User: The target is a RidA family protein from Sphingomonadales.

Its sequence is: MALQKNVLNFRAVEKDFSFSQAVRAGNLLFVSGCVSWDENANPVAVGDMAAQMDNVYKDLGRTLAAYNLTFNNVVKETMYTRDMDAMVGTASVRAGYYADCAPPASTWIEISRLVHPDLLLEVEIVATFD

The starting design, an 87-residue minibinder, is: SPPSAAQLQRMISNRQSALRALKRQIPELKRQIRAARRAGDTARARRLARQLRREQQWRRELREEIAALRRQRARQKRREARTGRPQ

Predicted starting complex, target first:
């Protein structure tokens, strides 16, 4: 018998590529990497790292809010980027989302590509309901 | 479950979007490589050349994937048409 999962999705792309935007397992929420794209999975803010980062964190915030969580509940974060210098240079955008709490454990990594050539970064998180 | 014809069309459209982006980015990379070489910045030229090769490969892969998905969608459309008619 297949495991019953508590899942959340916002876009058709999750079904189209067989993933869930978020999965709750016990007291943890696992959130798939968010990227700067619209409802139809078209990249937005092309060429603008700060704007893409802000779009990503807005989308993460929407996901957290659907479970009555905030960025204070985030315990682990991984950031993937095609351009580490640009991501580090605009990291104040991210810092703003954690301004009122202790930030999560976080890893920052440069990679050769994301799912679409116009995407500059992707961020995945784990949050706790505790 | 197997994807519907509509899901397959969205998968095609997403890949066409990526392909359009690569068609825009590849000439820009070629211009940037030439500029780096003119400036004597050989380290930058080599990094950009590696990126260009990756994007050219990705363009080839997307073309192949789109062709395969179009064939799959055609088969799925025929299946959906048969199941929507009484026997």
């Amino acid at each position: 018998m297949a495991l019953q999962k508590n899942v959340l999705n916002f876009r058709a792309v999750e079904k189209d590529f067989s993933f869930s935007q978020a999965v709750r397992a016990g007291n943890l929420l696992f959130v798939s990497g968010c990227v700067s794209w619209d409802e139809n999975a078209n990249p937005v803010a092309v060429g603008d790292m700060a704007a893409q980062m802000d779009n990503v964190y807005k989308d993460l915030g929407r996901t957290l809010a659907a479970y009555n969580l905030t960025f204070n509940n985030v315990v682990k974060e991984t950031m993937y980027t095609r351009d580490m210098d640009a991501m580090v240079g605009t990291a104040s955008v991210r810092a703003g989302y954690y301004a009122d709490c202790a930030p999560p454990a976080s890893t920052w990594i440069e990679i050769s590509r994301l799912v679409h050539p116009d995407l500059l970064l992707e961020v995945e998180i784990v949050a706790t309901f505790d | 479950s197997p994807p519907s014809a509509a899901q397959l069309q969205r998968m095609i459209s997403n890949r066409q979007s990526a392909l359009r982006a690569l068609k825009r980015q590849i000439p820009e990379l070629k211009r940037q490589i030439r500029a780096a070489r003119r400036a004597g910045d050989t380290a930058r030229a080599r990094r950009l050349a590696r990126q260009l090769r990756r994007e050219q490969q990705w363009r080839r892969e997307l073309r192949e994937e789109i062709a395969a998905l179009r064939r799959q969608r055609a088969r799925q459309k025929r299946r959906e048409a048969r199941t929507g008619r009484p026997q």

What site does it face?

Reply: The site is mostly loops, including the target's Arg82 and its stretch from Ser112 to Asp118, with helical residues such as Asp16 and Phe17 alongside. The binder meets it with two helices. All structures and outcomes here are computed, not measured. Each step makes a mutation in the incumbent, the best design so far, and is judged against it.

User: What does Arg53 to Ala, in helix 2, do?

Reply: It gives a poorer predicted binder, so the starting design stays. Neither side chain holds a steady contact with the target, and the contacts do not explain the loss.

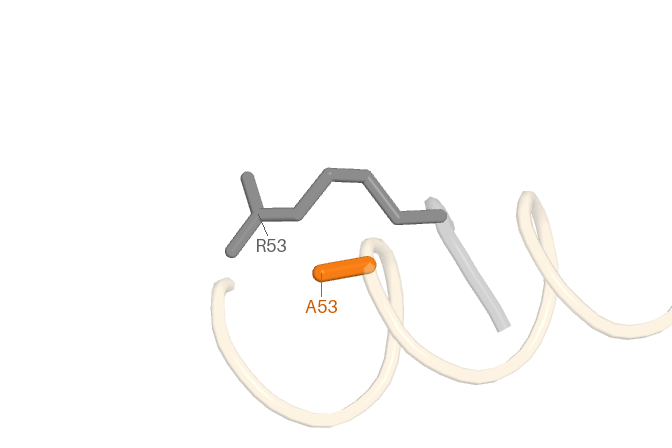
Arg53 to Ala, with the old side chain gray and the new one orange; target residues, blue in close-ups, are too distant to appear here. Each close-up shows one of several predicted models, with close polar atoms joined by dashes; some don't hold up in repeat predictions, and the text doesn't count them.

User: And Gln25 to His, in helix 1?

Reply: That variant is a far poorer predicted binder and is dropped. Gln25 rests against the target's Pro117 and hydrogen-bonds to its backbone and to Asp118. With histidine, the binder cannot be placed reliably, so its contacts are unknown. This design may depend on the glutamine's hydrogen bonds.

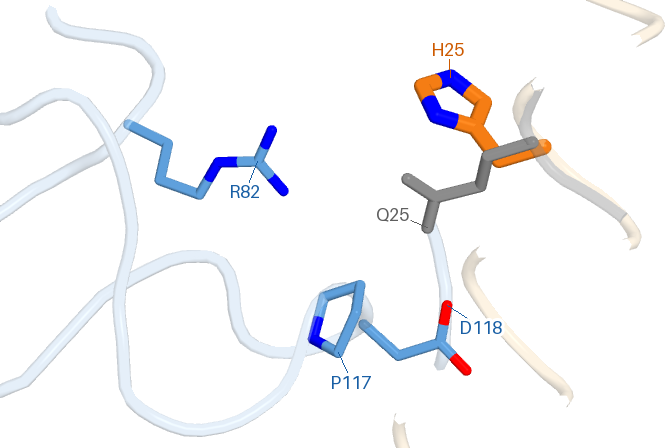
Gln25 to His, laid onto the earlier design's pose, near target Arg82, Pro117 and Asp118.

User: How about Leu22 to Tyr, in the same helix?

Reply: The result is a much poorer predicted binder, and leucine stays. Leu22 makes a nonpolar contact with the target's Pro117, while the variant has no dependable bound arrangement. Tyrosine's larger, rigid ring may fit badly there.

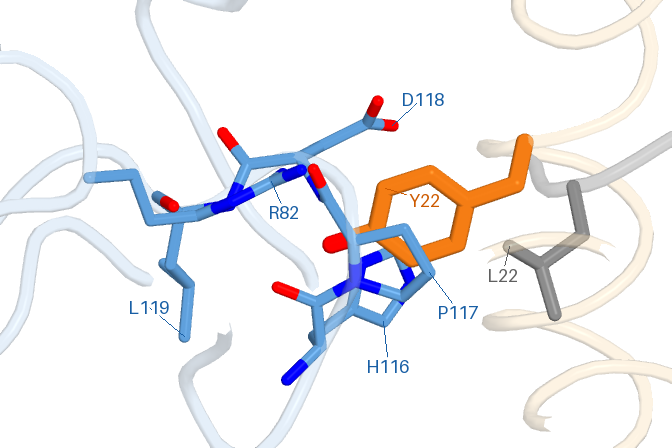
Leu22 to Tyr, overlaid on the earlier pose, with target Arg82 and His116 through Leu119.

User: What happens with Glu64 to Val, in helix 2?

Reply: This mutation makes a better predicted binder, which becomes the incumbent. Neither residue steadily touches the target, and elsewhere the binder's Asn14 loses its packing against target Phe17. The contacts leave the gain unexplained.

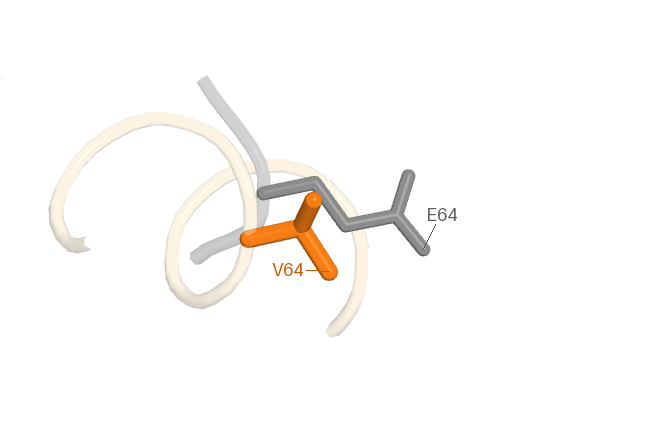
Glu64 to Val, with no target residue near enough to draw.

User: And Ala18 to Pro, in helix 1?

Reply: It is a poorer predicted binder, so alanine is kept. Ala18 lies against the target's Pro117, and its backbone hydrogen-bonds to His116. Proline touches both but loses that bond. The binder's Ser17 also loses its backbone bond to His116, and its Arg10 stops packing against target Asp16, though Asn14 regains target Phe17. Proline probably distorts the helix here.

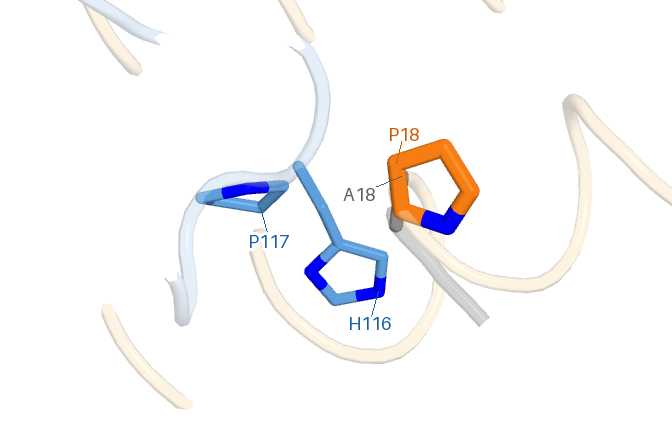
Ala18 to Pro beside target His116 and Pro117.

User: What about Leu22 to Asn?

Reply: A far poorer predicted binder results, and the incumbent stands. Leucine's contact with target Pro117 gives way to a complex too uncertain to interpret. Since both a small polar residue and a large aromatic one fare badly, the proline ring seems to favor a medium-sized, nonpolar partner.

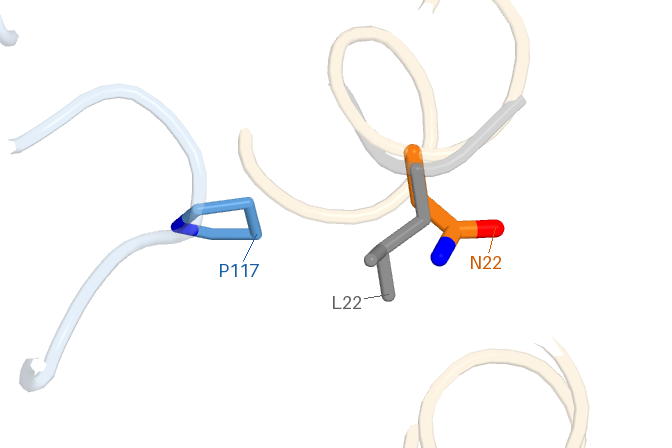
Leu22 to Asn, superimposed on the earlier pose, beside target Pro117.

User: How does Arg54 to Val, in helix 2, fare?

Reply: It yields a better predicted binder and is carried forward with Val64. Arginine lies against the target's Ser112, whereas valine touches both Ser112 and Arg113. Removing a positive charge near Arg113 may help. The gain comes although the binder's Arg10 loses its packing with target Asp16, and Ser17 its backbone bond to target His116.

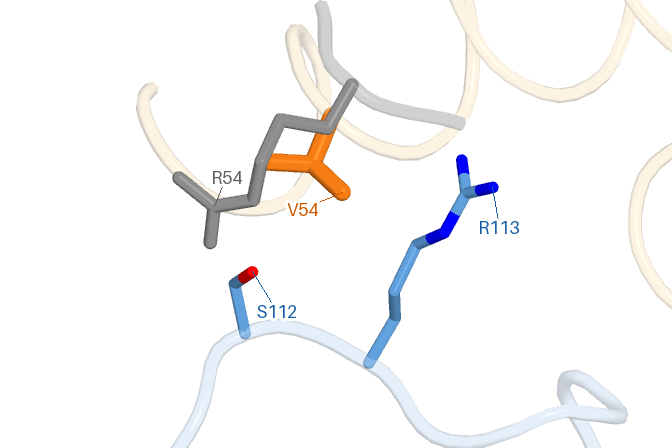
Arg54 to Val with target Ser112 and Arg113.

User: What comes of Asn14 to Phe, in helix 1?

Reply: This step produces a better predicted binder, the new incumbent. Asparagine only grazes the target's Phe17, but phenylalanine nestles against Phe17, Trp37, Ala41, Val115 and His116. Covering this largely nonpolar, aromatic patch probably accounts for the gain. Elsewhere, the binder's Arg10 and Ala18 gain packing with target Asp16 and His116 respectively, while Val54 leaves target Ser112.

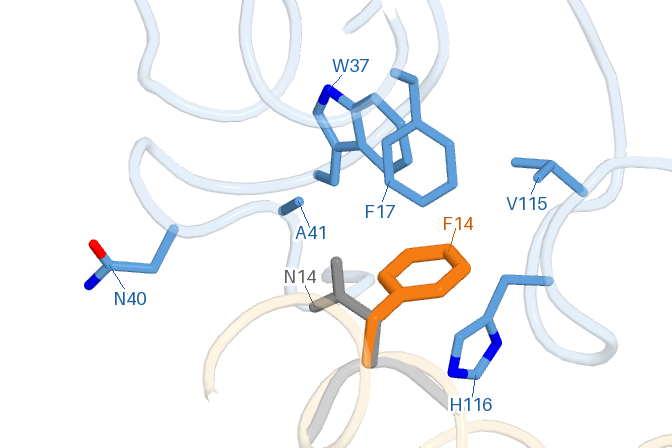
Asn14 to Phe among target Phe17, Trp37, Ala41, Val115 and His116.

User: And Gln51 to Lys, in helix 2?

Reply: The variant is neither a better nor a poorer predicted binder, so Gln51 stays. Both side chains merely brush the target's Arg82. The binder's Val54 regains target Ser112, to no evident benefit.

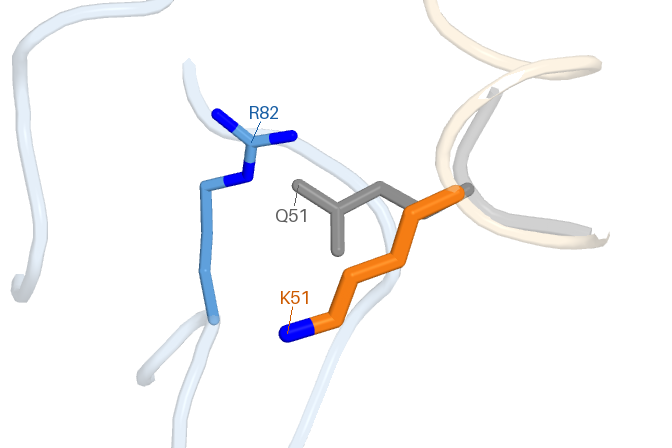
Gln51 to Lys near target Arg82.

User: What does Phe14 to Arg do?

Reply: It makes a poorer predicted binder, and Phe14 is retained. Arginine still touches the target's Phe17 and adds a salt bridge to Asp16, but gives up Trp37, Ala41, Val115 and His116. The binder's Arg10 and Ala18 also lose packing with target Ala12 and His116 respectively, while Val54 recovers target Ser112. A salt bridge apparently cannot replace the ring's broad nonpolar contact.

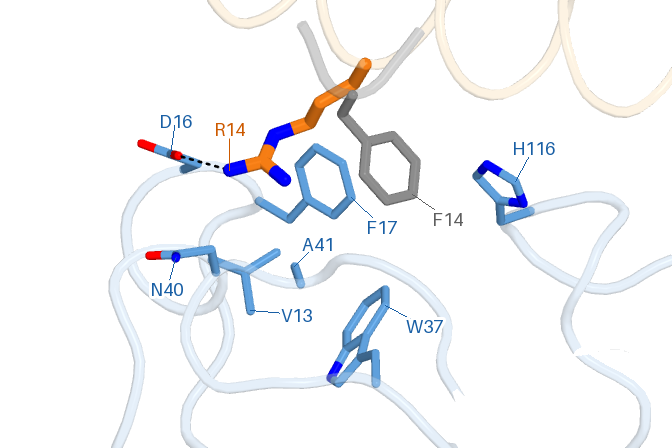
Phe14 to Arg, with target residues including Asp16, Phe17, Trp37 and His116.

User: How about Glu55 to Gly, in helix 2?

Reply: That gives a poorer predicted binder and is set aside. Glu55 forms a salt bridge with the target's Arg82, and glycine makes no lasting contact. The missing charge pair is a likely cause, though glycine may also loosen the helix.

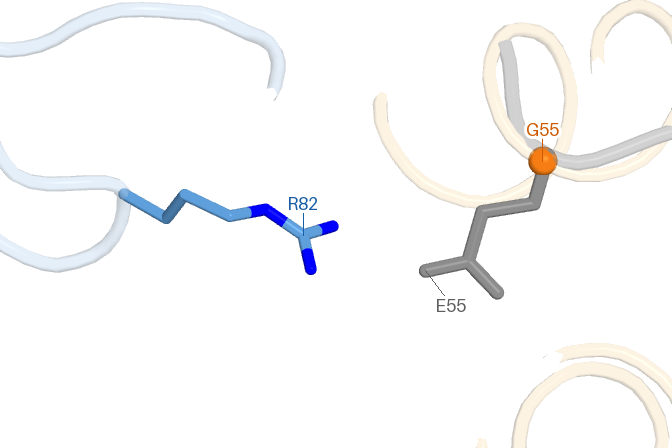
Glu55 to Gly opposite target Arg82.

User: And Gln7 to Lys, in helix 1?

Reply: Predicted binding is about the same, so the incumbent holds. Glutamine skims the target's Lys15 and Asp16, while lysine settles against Asp16. The binder's Val54 picks up target Ser112, but packing is lost between Arg10 and target Ala12, and between Ala18 and target His116. These shifts may cancel out.

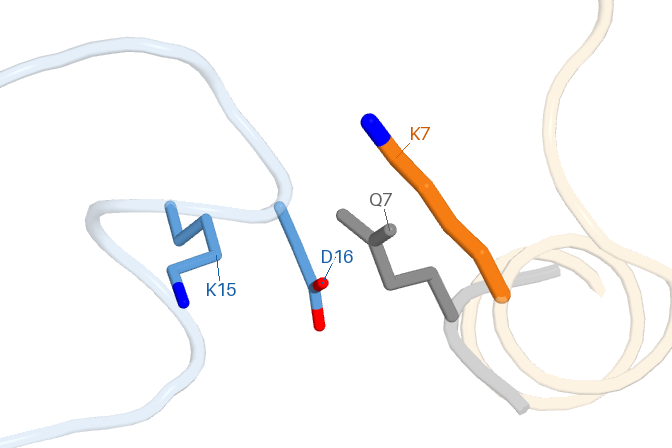
Gln7 to Lys near target Lys15 and Asp16.

User: What happens with Glu55 to Asp?

Reply: It is a comparable predicted binder, and Glu55 remains. Aspartate keeps the salt bridge to target Arg82, while the binder's Val54 gains target Ser112 and Arg10 loses target Ala12. Alongside the glycine result, this suggests that the negative charge matters more than the side chain's exact length.

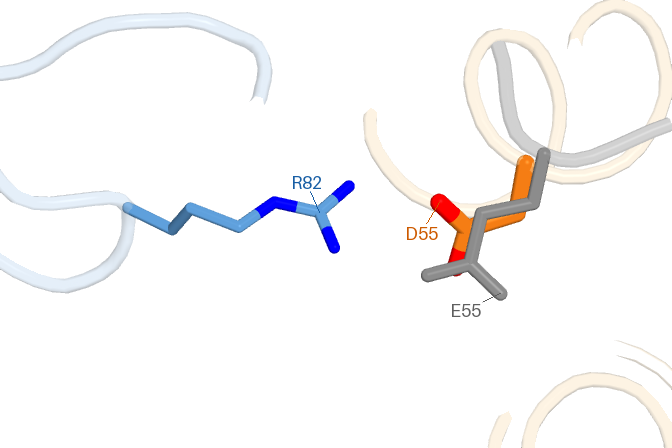
Glu55 to Asp opposite target Arg82.

User: What does Gln25 to His do in the present incumbent?

Reply: Here it leaves predicted binding essentially unchanged, and it is not adopted. Histidine keeps the packing against target Pro117 and the hydrogen bond to Asp118, losing only the bond to Pro117's backbone. The same mutation is very costly in the starting design. Perhaps Val64, Val54 and Phe14 make the interface more tolerant, though no variant isolates which is responsible.

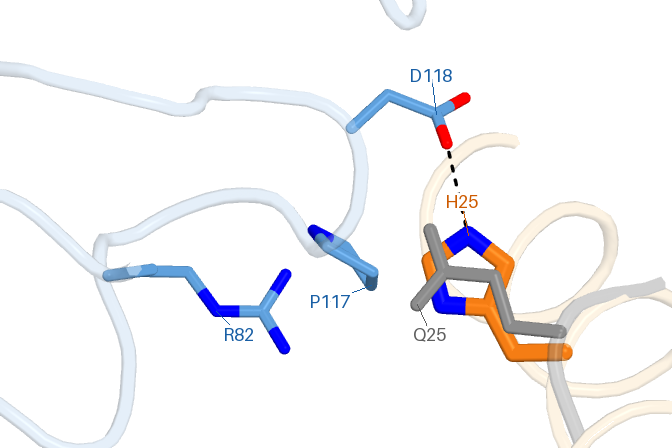
Gln25 to His with target Arg82, Pro117 and Asp118.

User: And Arg70 to Lys, in helix 2?

Reply: This is about as good a predicted binder as the incumbent, which stays. The mutation preserves the charge, and neither residue has a persistent target contact.

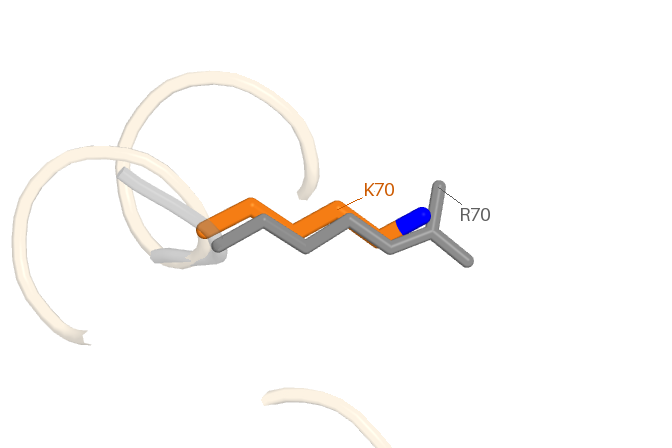
Arg70 to Lys, with no target residue close enough to show.

User: How does Ala18 to Trp fare?

Reply: The outcome is a poorer predicted binder, so Ala18 stays. Tryptophan keeps the target's His116 and Pro117 and reaches Phe17 and Val115, but loses the backbone hydrogen bond to His116. The binder's Phe14 trades target Trp37 for Val13 and Asp16, Arg10 stops packing against target Ala12 and Asp16, and Arg47 gains a salt bridge to target Asp83. The bulky ring may shift the helix, outweighing the added contacts. As with proline, the decline accompanies loss of that backbone bond.

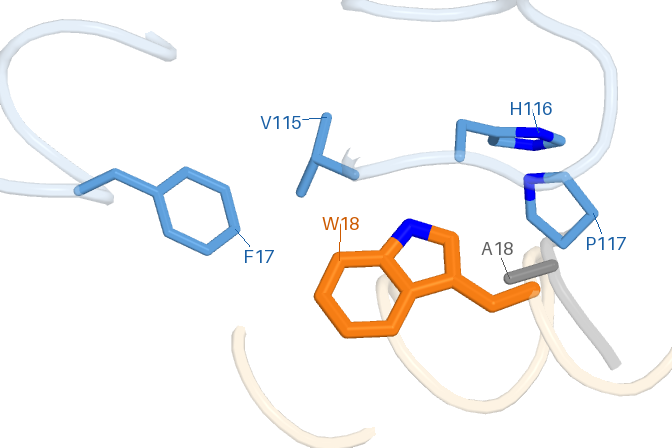
Ala18 to Trp among target Phe17, Val115, His116 and Pro117.

User: Which design is best overall?

Reply: The one combining Glu64 to Val, Arg54 to Val and Asn14 to Phe. It is a far better predicted binder than the start, with a confidently modelled interface.

Its sequence is: SPPSAAQLQRMISFRQSALRALKRQIPELKRQIRAARRAGDTARARRLARQLRVEQQWRRELRVEIAALRRQRARQKRREARTGRPQ

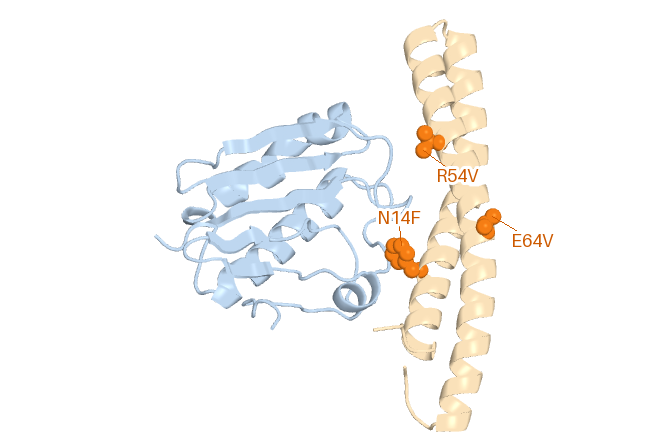
The whole final complex, with the target pale blue, the binder pale orange and side chains that differ from the start as orange spheres.

User: What does this target want from a binder?

Reply: The predictions favor a close, nonpolar fit from helix 1. That means an aromatic ring at binder position 14 for the patch around target Phe17 and Trp37, a small alanine at 18 against target His116 and Pro117, and leucine at 22 against Pro117. Position 25 suits a hydrogen-bonding partner for target Asp118, with glutamine the safer choice. On helix 2, they favor an acidic residue at 55 for target Arg82, and valine at 54 and 64, though neither valine steadily touches the target in the final model.

Other contacts persist but are untested by mutation. The binder's Trp58 lies across target Arg113, Val115, His116 and Pro117, and its Ser17 hydrogen-bonds to His116. Its Arg10, Arg24 and Glu61 form salt bridges with target Asp16, Asp118 and Arg113 respectively.

In the binder, the predictions argue against arginine at 14, proline or tryptophan at 18, tyrosine or asparagine at 22, glycine at 55 and, for unclear reasons, alanine at 53.